User: The target is the bacterial copper chaperone CopZ: METIKFKVTGMSCEHCVKRVEESVLTINGVEKVKVHLKKGIAKVKYNQQLATPAKINDAVIAAGYEASIVE

The starting binder is a nanobody: QVQLVESGGGLVQAGDSLTLSCAASGRGFSDYAMGWFRQHPGKEREFVASIGSVGGFTYYADSVKGRFTISRDDVKNMVYLQMNSLKPEDTAVYYCAARETKYNPYRPENYKYWGQGTQVTVSS

Which site are we looking at?

Reply: A helical stretch of CopZ, with His15, Lys18, Arg19, Glu21, Glu22, Ser23, Leu25 and Thr26, followed by loop residue Val30 and a strand of Glu31, Lys32, Val33 and Lys34. Numbering is sequential along each chain, with no antibody scheme. Every structure and every gain, loss or neutral effect here is a computational estimate, not a measurement.

User: Each trial changes the nanobody's best design so far, the baseline. First comes Asn104Ser in CDR3, where the old contacts are unknown because the starting design cannot be placed reliably. What does it do to affinity?

Reply: It raises predicted affinity and becomes the baseline. Ser104 rests against the target's Glu31, and their backbones hydrogen-bond. The smaller side chain may let the loop approach the strand's edge.

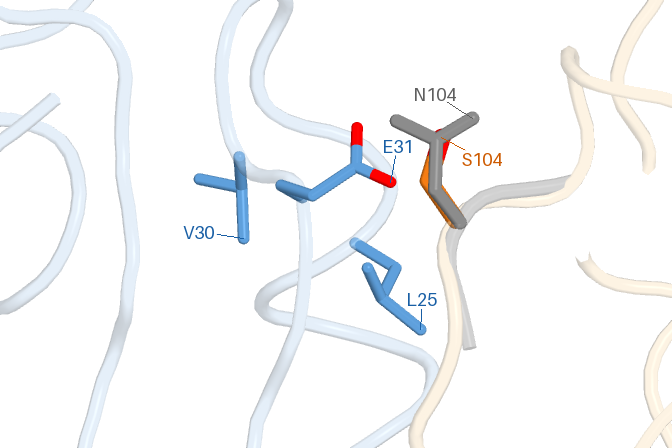
Asn104Ser near the target's Leu25, Val30 and Glu31, with the old side chain gray, the new one orange and target residues blue. Only one of the repeated predictions is pictured each time, with dashes for its possible hydrogen bonds; the text goes by what most predictions agree on, which may be fewer bonds.

User: In CDR2, Val54 lies against the target's His15, Lys18 and Arg19, with a backbone hydrogen bond to Glu22. In CDR3, Thr101 touches Lys18 and Glu22 and hydrogen-bonds to Glu21. Is Val54Ile + Thr101Ser worth synthesizing for tighter binding?

Reply: No, it is predicted to bind worse. The nanobody's placement becomes uncertain, and this trial cannot separate the two swaps.

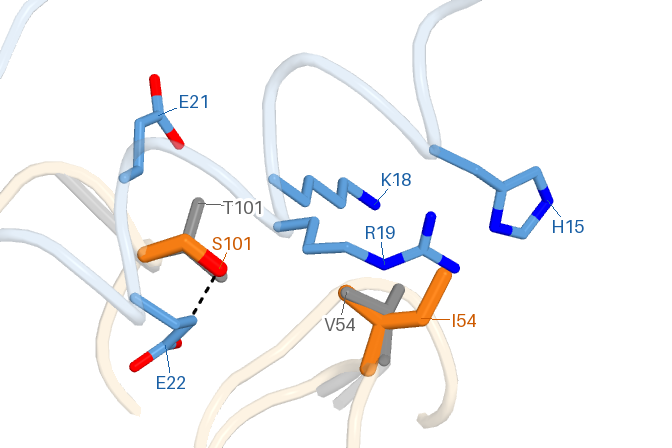
Val54Ile + Thr101Ser with the target's His15, Lys18, Arg19, Glu21 and Glu22.

User: Ser53 in CDR2 hydrogen-bonds to the target's Glu22 through both backbone and side chain. Is Ser53Gln + Thr101Ser a downgrade from the baseline?

Reply: Yes, a predicted downgrade, with no dependable binding geometry. Both swaps alter residues that hold the target's helix, so either could be responsible.

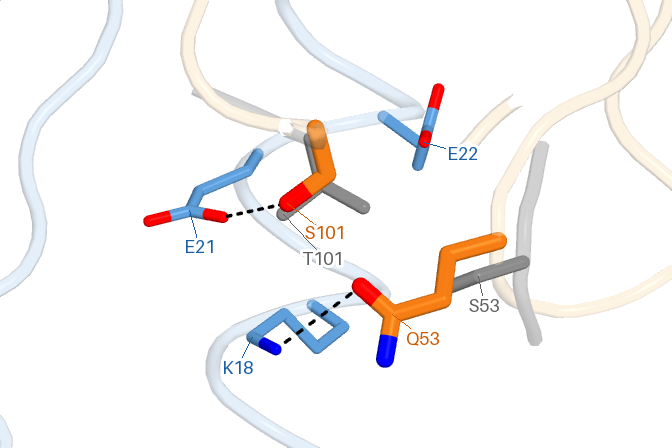
Ser53Gln + Thr101Ser with the target's Lys18, Glu21 and Glu22.

User: What does Ser53Gln do alone, replacing that same partner of the target's Glu22?

Reply: It lowers predicted affinity, and the placement is again unresolved. Glutamine can donate hydrogen bonds, but it is probably too long to do so where serine's short hydroxyl fits.

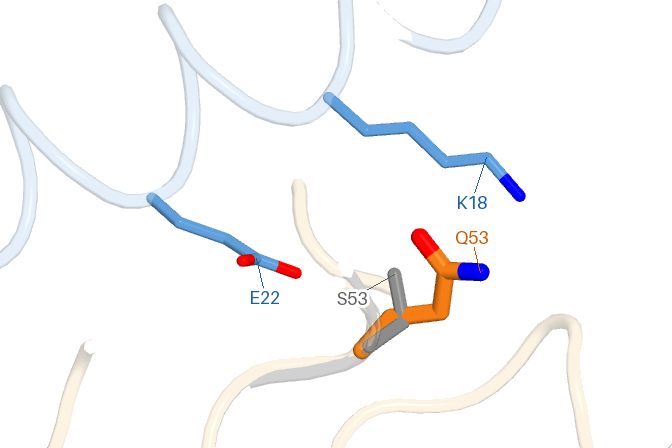
Ser53Gln beside the target's Lys18 and Glu22.

User: Gly55 in CDR2 only grazes the target's Glu22. Is Gly55Thr worth making?

Reply: Yes, it is predicted to bind better, and it joins Ser104 in the baseline. Thr55 sits against the target's Arg19 and Glu22, hydrogen-bonding to Glu22 through backbone and side chain. Threonine offers a hydroxyl for the carboxylate and some surface for packing, which probably explains the gain. The binder's Lys102 also loses a close approach to the like-charged Lys34 of the target.

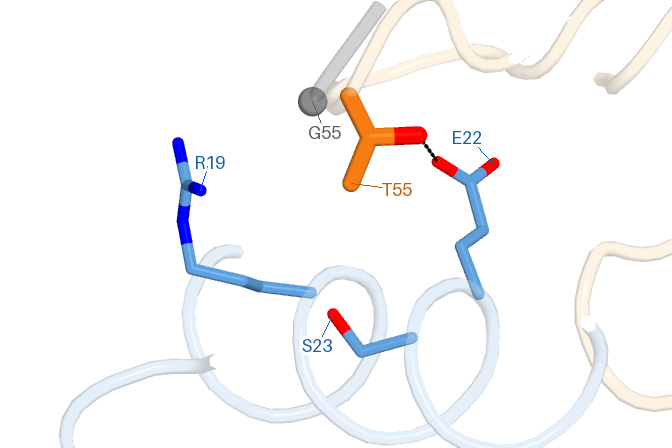
Gly55Thr with the target's Arg19, Glu22 and Ser23.

User: That Lys102, in CDR3, leans on the target's Lys32 and pairs backbones with Val33. Should Lys102Ile be considered a downgrade?

Reply: No, it is essentially a lateral move in the predictions, so the baseline stays. Ile102 keeps the backbone bond and touches the target's Glu21, Val33 and Lys34 in place of Lys32. It may simply trade one set of contacts for another of similar value.

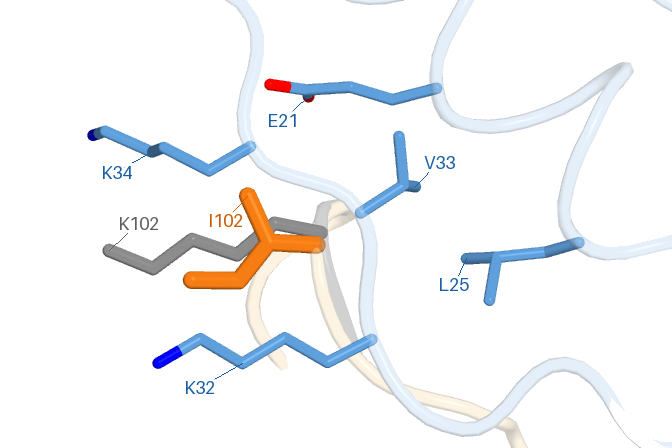
Lys102Ile among the target's Glu21, Leu25, Lys32, Val33 and Lys34.

User: Gly56 in CDR2 just brushes the target's Glu22. What does Gly56Glu do to affinity?

Reply: Nothing meaningful; predicted affinity holds steady, and the swap is not kept. Glu56 makes no lasting contact with the target, so it probably faces solvent.

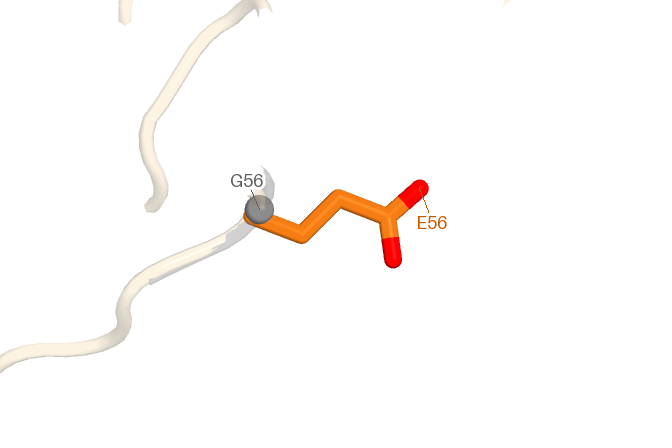
Gly56Glu, with no target residue near enough to draw.

User: Val54 and Thr101 still hold the target's helix, both touching Lys18 and Glu22. Is Val54Ile + Thr101Ser worth making now that Thr55 is present?

Reply: No, it is predicted to bind far worse than this baseline. Once more no trustworthy complex emerges, so Thr55 does not rescue the pair.

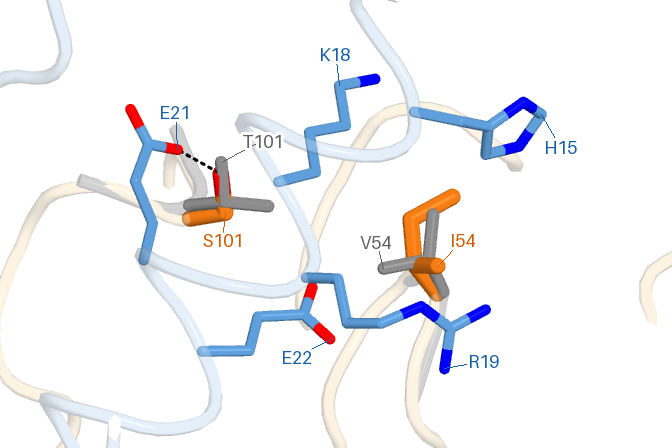
Val54Ile + Thr101Ser near the target's His15, Lys18, Arg19, Glu21 and Glu22.

User: Is Thr101Ser alone a downgrade, given threonine's contacts with the target's Lys18, Glu21 and Glu22?

Reply: Yes, a large predicted downgrade. Ser101 keeps the hydrogen bond to Glu21 and still touches Glu22, but it loses Lys18, and the binder's Asp31 stops packing against that lysine too. Threonine's extra methyl group seems to support the fit around Lys18. This swap could account for the earlier losses with Val54Ile, whose own effect remains unknown.

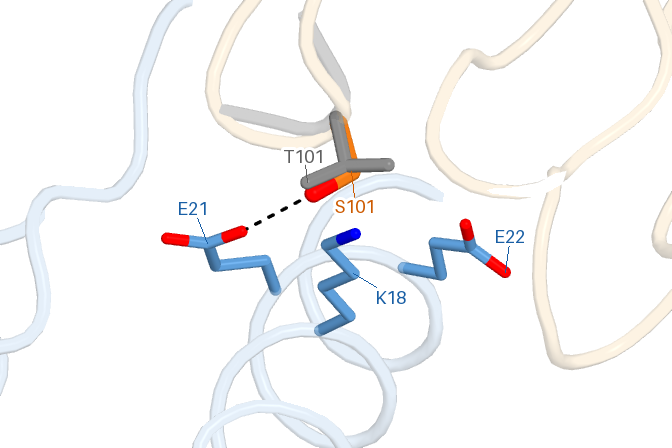
Thr101Ser with the target's Lys18, Glu21 and Glu22.

User: Back to Lys102, with its side chain on the target's Lys32 and its backbone bonded to Val33. What does Lys102Gly do?

Reply: It lowers predicted affinity. The backbone bond survives, but the side-chain packing is gone. Since isoleucine is tolerated, the position seems to need bulk more than charge, and glycine may also loosen the loop.

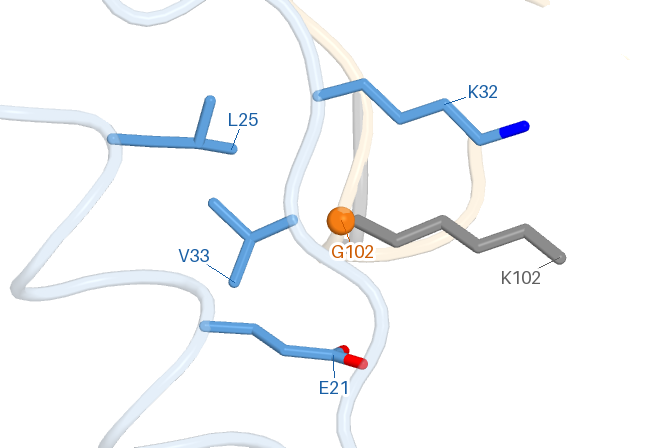
Lys102Gly near the target's Glu21, Leu25, Lys32 and Val33.

User: Is Gly56Asp worth synthesizing, where glycine has only a glancing contact with the target's Glu22?

Reply: Probably not; predicted binding looks unchanged, and the baseline stands. Like glutamate, Asp56 finds no stable partner on the target, suggesting that an acid here stays outside the interface.

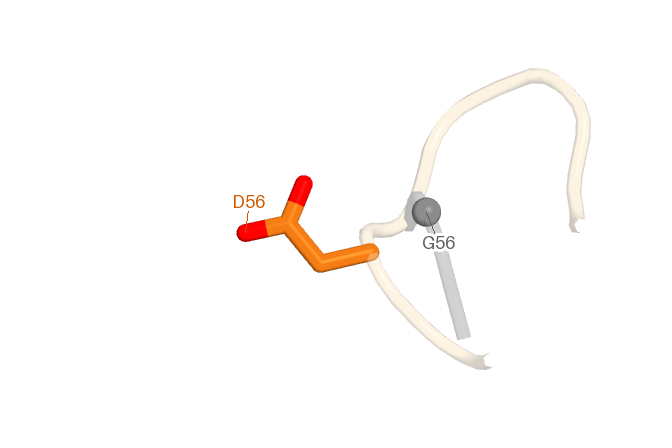
Gly56Asp, with no target residue close enough to show.

User: Ser53 bonds to the target's Glu22, while Lys102 contacts Lys32 and Val33. Is Ser53Gln + Lys102Ile a downgrade?

Reply: Yes, the predictions make it one. Gln53 keeps only the backbone bond to Glu22. Ile102 touches the target's Glu21, Lys32 and Val33 and retains its backbone pairing. Elsewhere, the binder's Asp31 and Thr101 stop packing against Lys18, and its Phe57 leaves Glu22. Gln53 is the likelier cause, since it hurts alone while Ile102 alone is neutral.

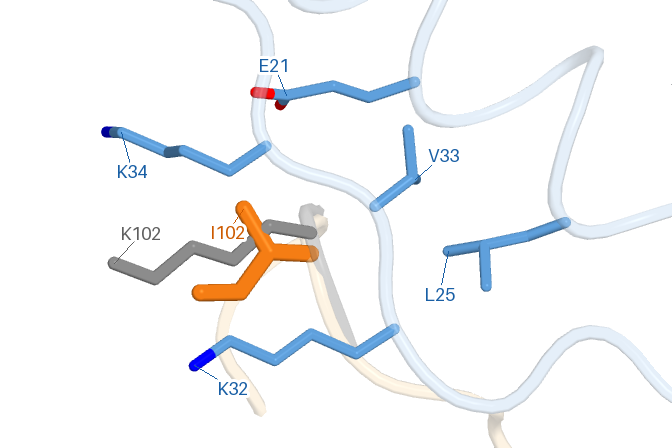
The Lys102Ile swap of this pair, with the target's Glu21, Leu25, Lys32, Val33 and Lys34.

User: Next to the lightly touching Gly56, Phe57 covers the target's Glu22, Ser23 and Thr26. What does Gly56Pro + Phe57Leu do to affinity?

Reply: It lowers it in the predictions. Pro56 has no persistent target contact, Leu57 reaches Glu22 and Thr26 but not Ser23, and the binder's Ser53 loses its side-chain bond to Glu22. Proline may distort the loop, or leucine may cover too little of the helix; neither is tested alone.

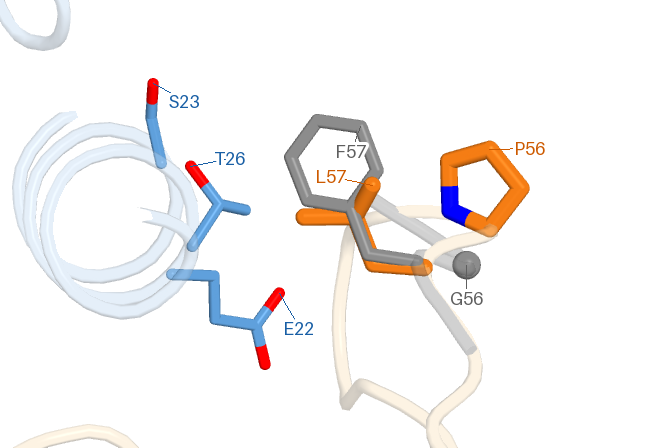
Gly56Pro + Phe57Leu with the target's Glu22, Ser23 and Thr26.

User: In CDR1, Asp31 lies against the target's Lys18 and forms a salt bridge with it, while Ala33 skims Glu22. Is Asp31Gln + Ala33Arg worth making?

Reply: No, predicted binding is far worse, and the nanobody has no reliable position on the target. Glutamine lacks the charge for the salt bridge, and arginine may crowd the interface, but their effects cannot be told apart.

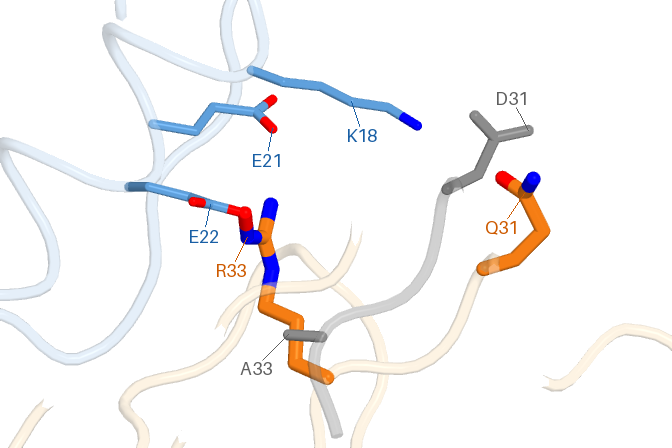
Asp31Gln + Ala33Arg near the target's Lys18, Glu21 and Glu22.

User: Gly52 in CDR2 makes slight contact with the target's Glu22, and Lys102 still meets Lys32 and Val33. Should Gly52Asp + Lys102Ile be considered a downgrade?

Reply: No, it is a predicted upgrade, and both swaps enter the baseline. Ile102 touches the target's Glu21, Val33 and Lys34 and keeps its backbone bond. Asp52 presses against Glu22, bringing two negative charges together, while the binder's Thr55 and Phe57 stop packing there. These contacts do not readily explain the gain. Because Ile102 alone is neutral, Asp52 seems to contribute, though perhaps only in combination.

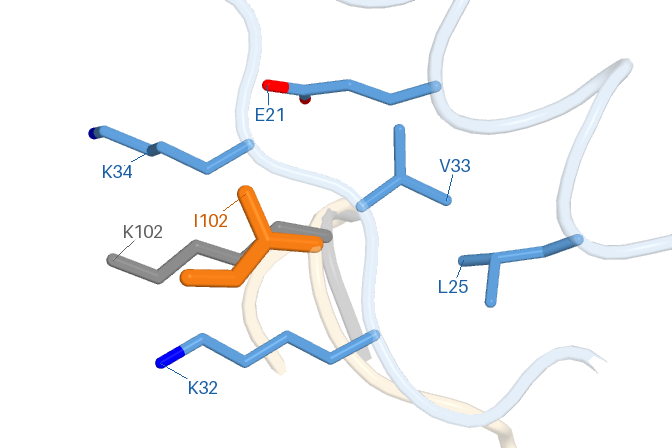
The Lys102Ile swap of this pair, beside the target's Glu21, Leu25, Lys32, Val33 and Lys34.

User: Thr55 now touches the target's Arg19 and hydrogen-bonds to Glu22, and Thr101 still meets Lys18, Glu21 and Glu22. What does Thr55Gly + Thr101Ser do?

Reply: It sharply lowers predicted affinity. Gly55 retains only the backbone bond to Glu22, and Ser101 only the bond to Glu21. The binder's Asp31 gains a backbone bond to the target's Lys18, and its Phe57 regains Glu22 and Ser23, but these apparently do not compensate. The loss fits the earlier single swaps, which favor threonine at both positions.

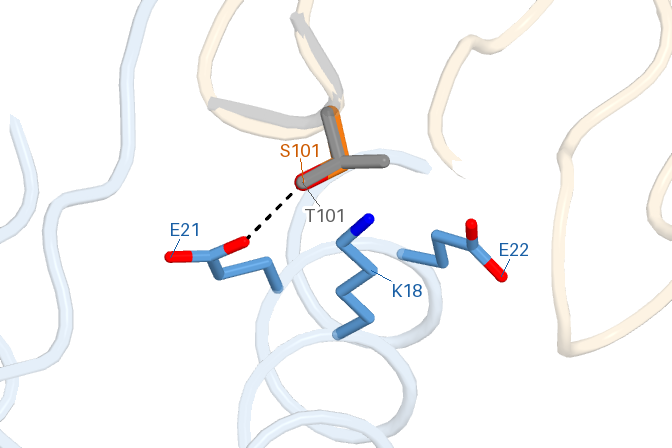
The Thr101Ser swap of this pair, with the target's Lys18, Glu21 and Glu22.

User: Which design comes out best overall?

Reply: The one carrying Gly52Asp + Gly55Thr + Lys102Ile + Asn104Ser. It is predicted to bind far better than the start, although the modelled interface is only moderately certain.

Its sequence is: QVQLVESGGGLVQAGDSLTLSCAASGRGFSDYAMGWFRQHPGKEREFVASIDSVTGFTYYADSVKGRFTISRDDVKNMVYLQMNSLKPEDTAVYYCAARETIYSPYRPENYKYWGQGTQVTVSS

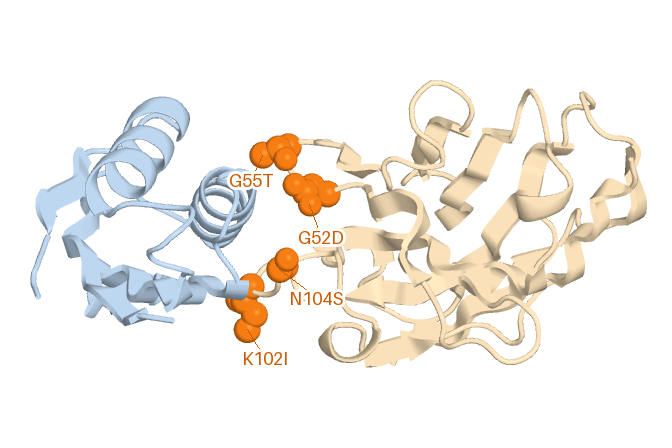
The whole final complex, with CopZ pale blue, the nanobody pale orange and side chains that differ from the start as orange spheres.

User: What does this target want from a binder?

Reply: On the helix, the predictions favor short hydroxyl side chains facing the glutamates: the binder's Ser53 and Thr55 for the target's Glu22, and Thr101 for Glu21, with its methyl group apparently supporting contact with Lys18. The binder's Val54 lies across His15, Lys18 and Arg19, Asp31 pairs with Lys18, and Phe57 covers Thr26, though none of these is varied alone.

Along the strand, they favor backbone pairing from binder positions 102 and 104 to the target's Val33 and Glu31, with a substantial side chain at 102 and a small serine at 104. Between them, the binder's Tyr103 rests on Lys32. Asp52 is favored alongside Ile102 for unclear reasons, and acids at 56 make little difference.

The predictions argue against lengthening Ser53 to glutamine, trimming Thr101 to serine or leaving glycine at 55 or 102, and against the pairs Gly56Pro + Phe57Leu and Asp31Gln + Ala33Arg.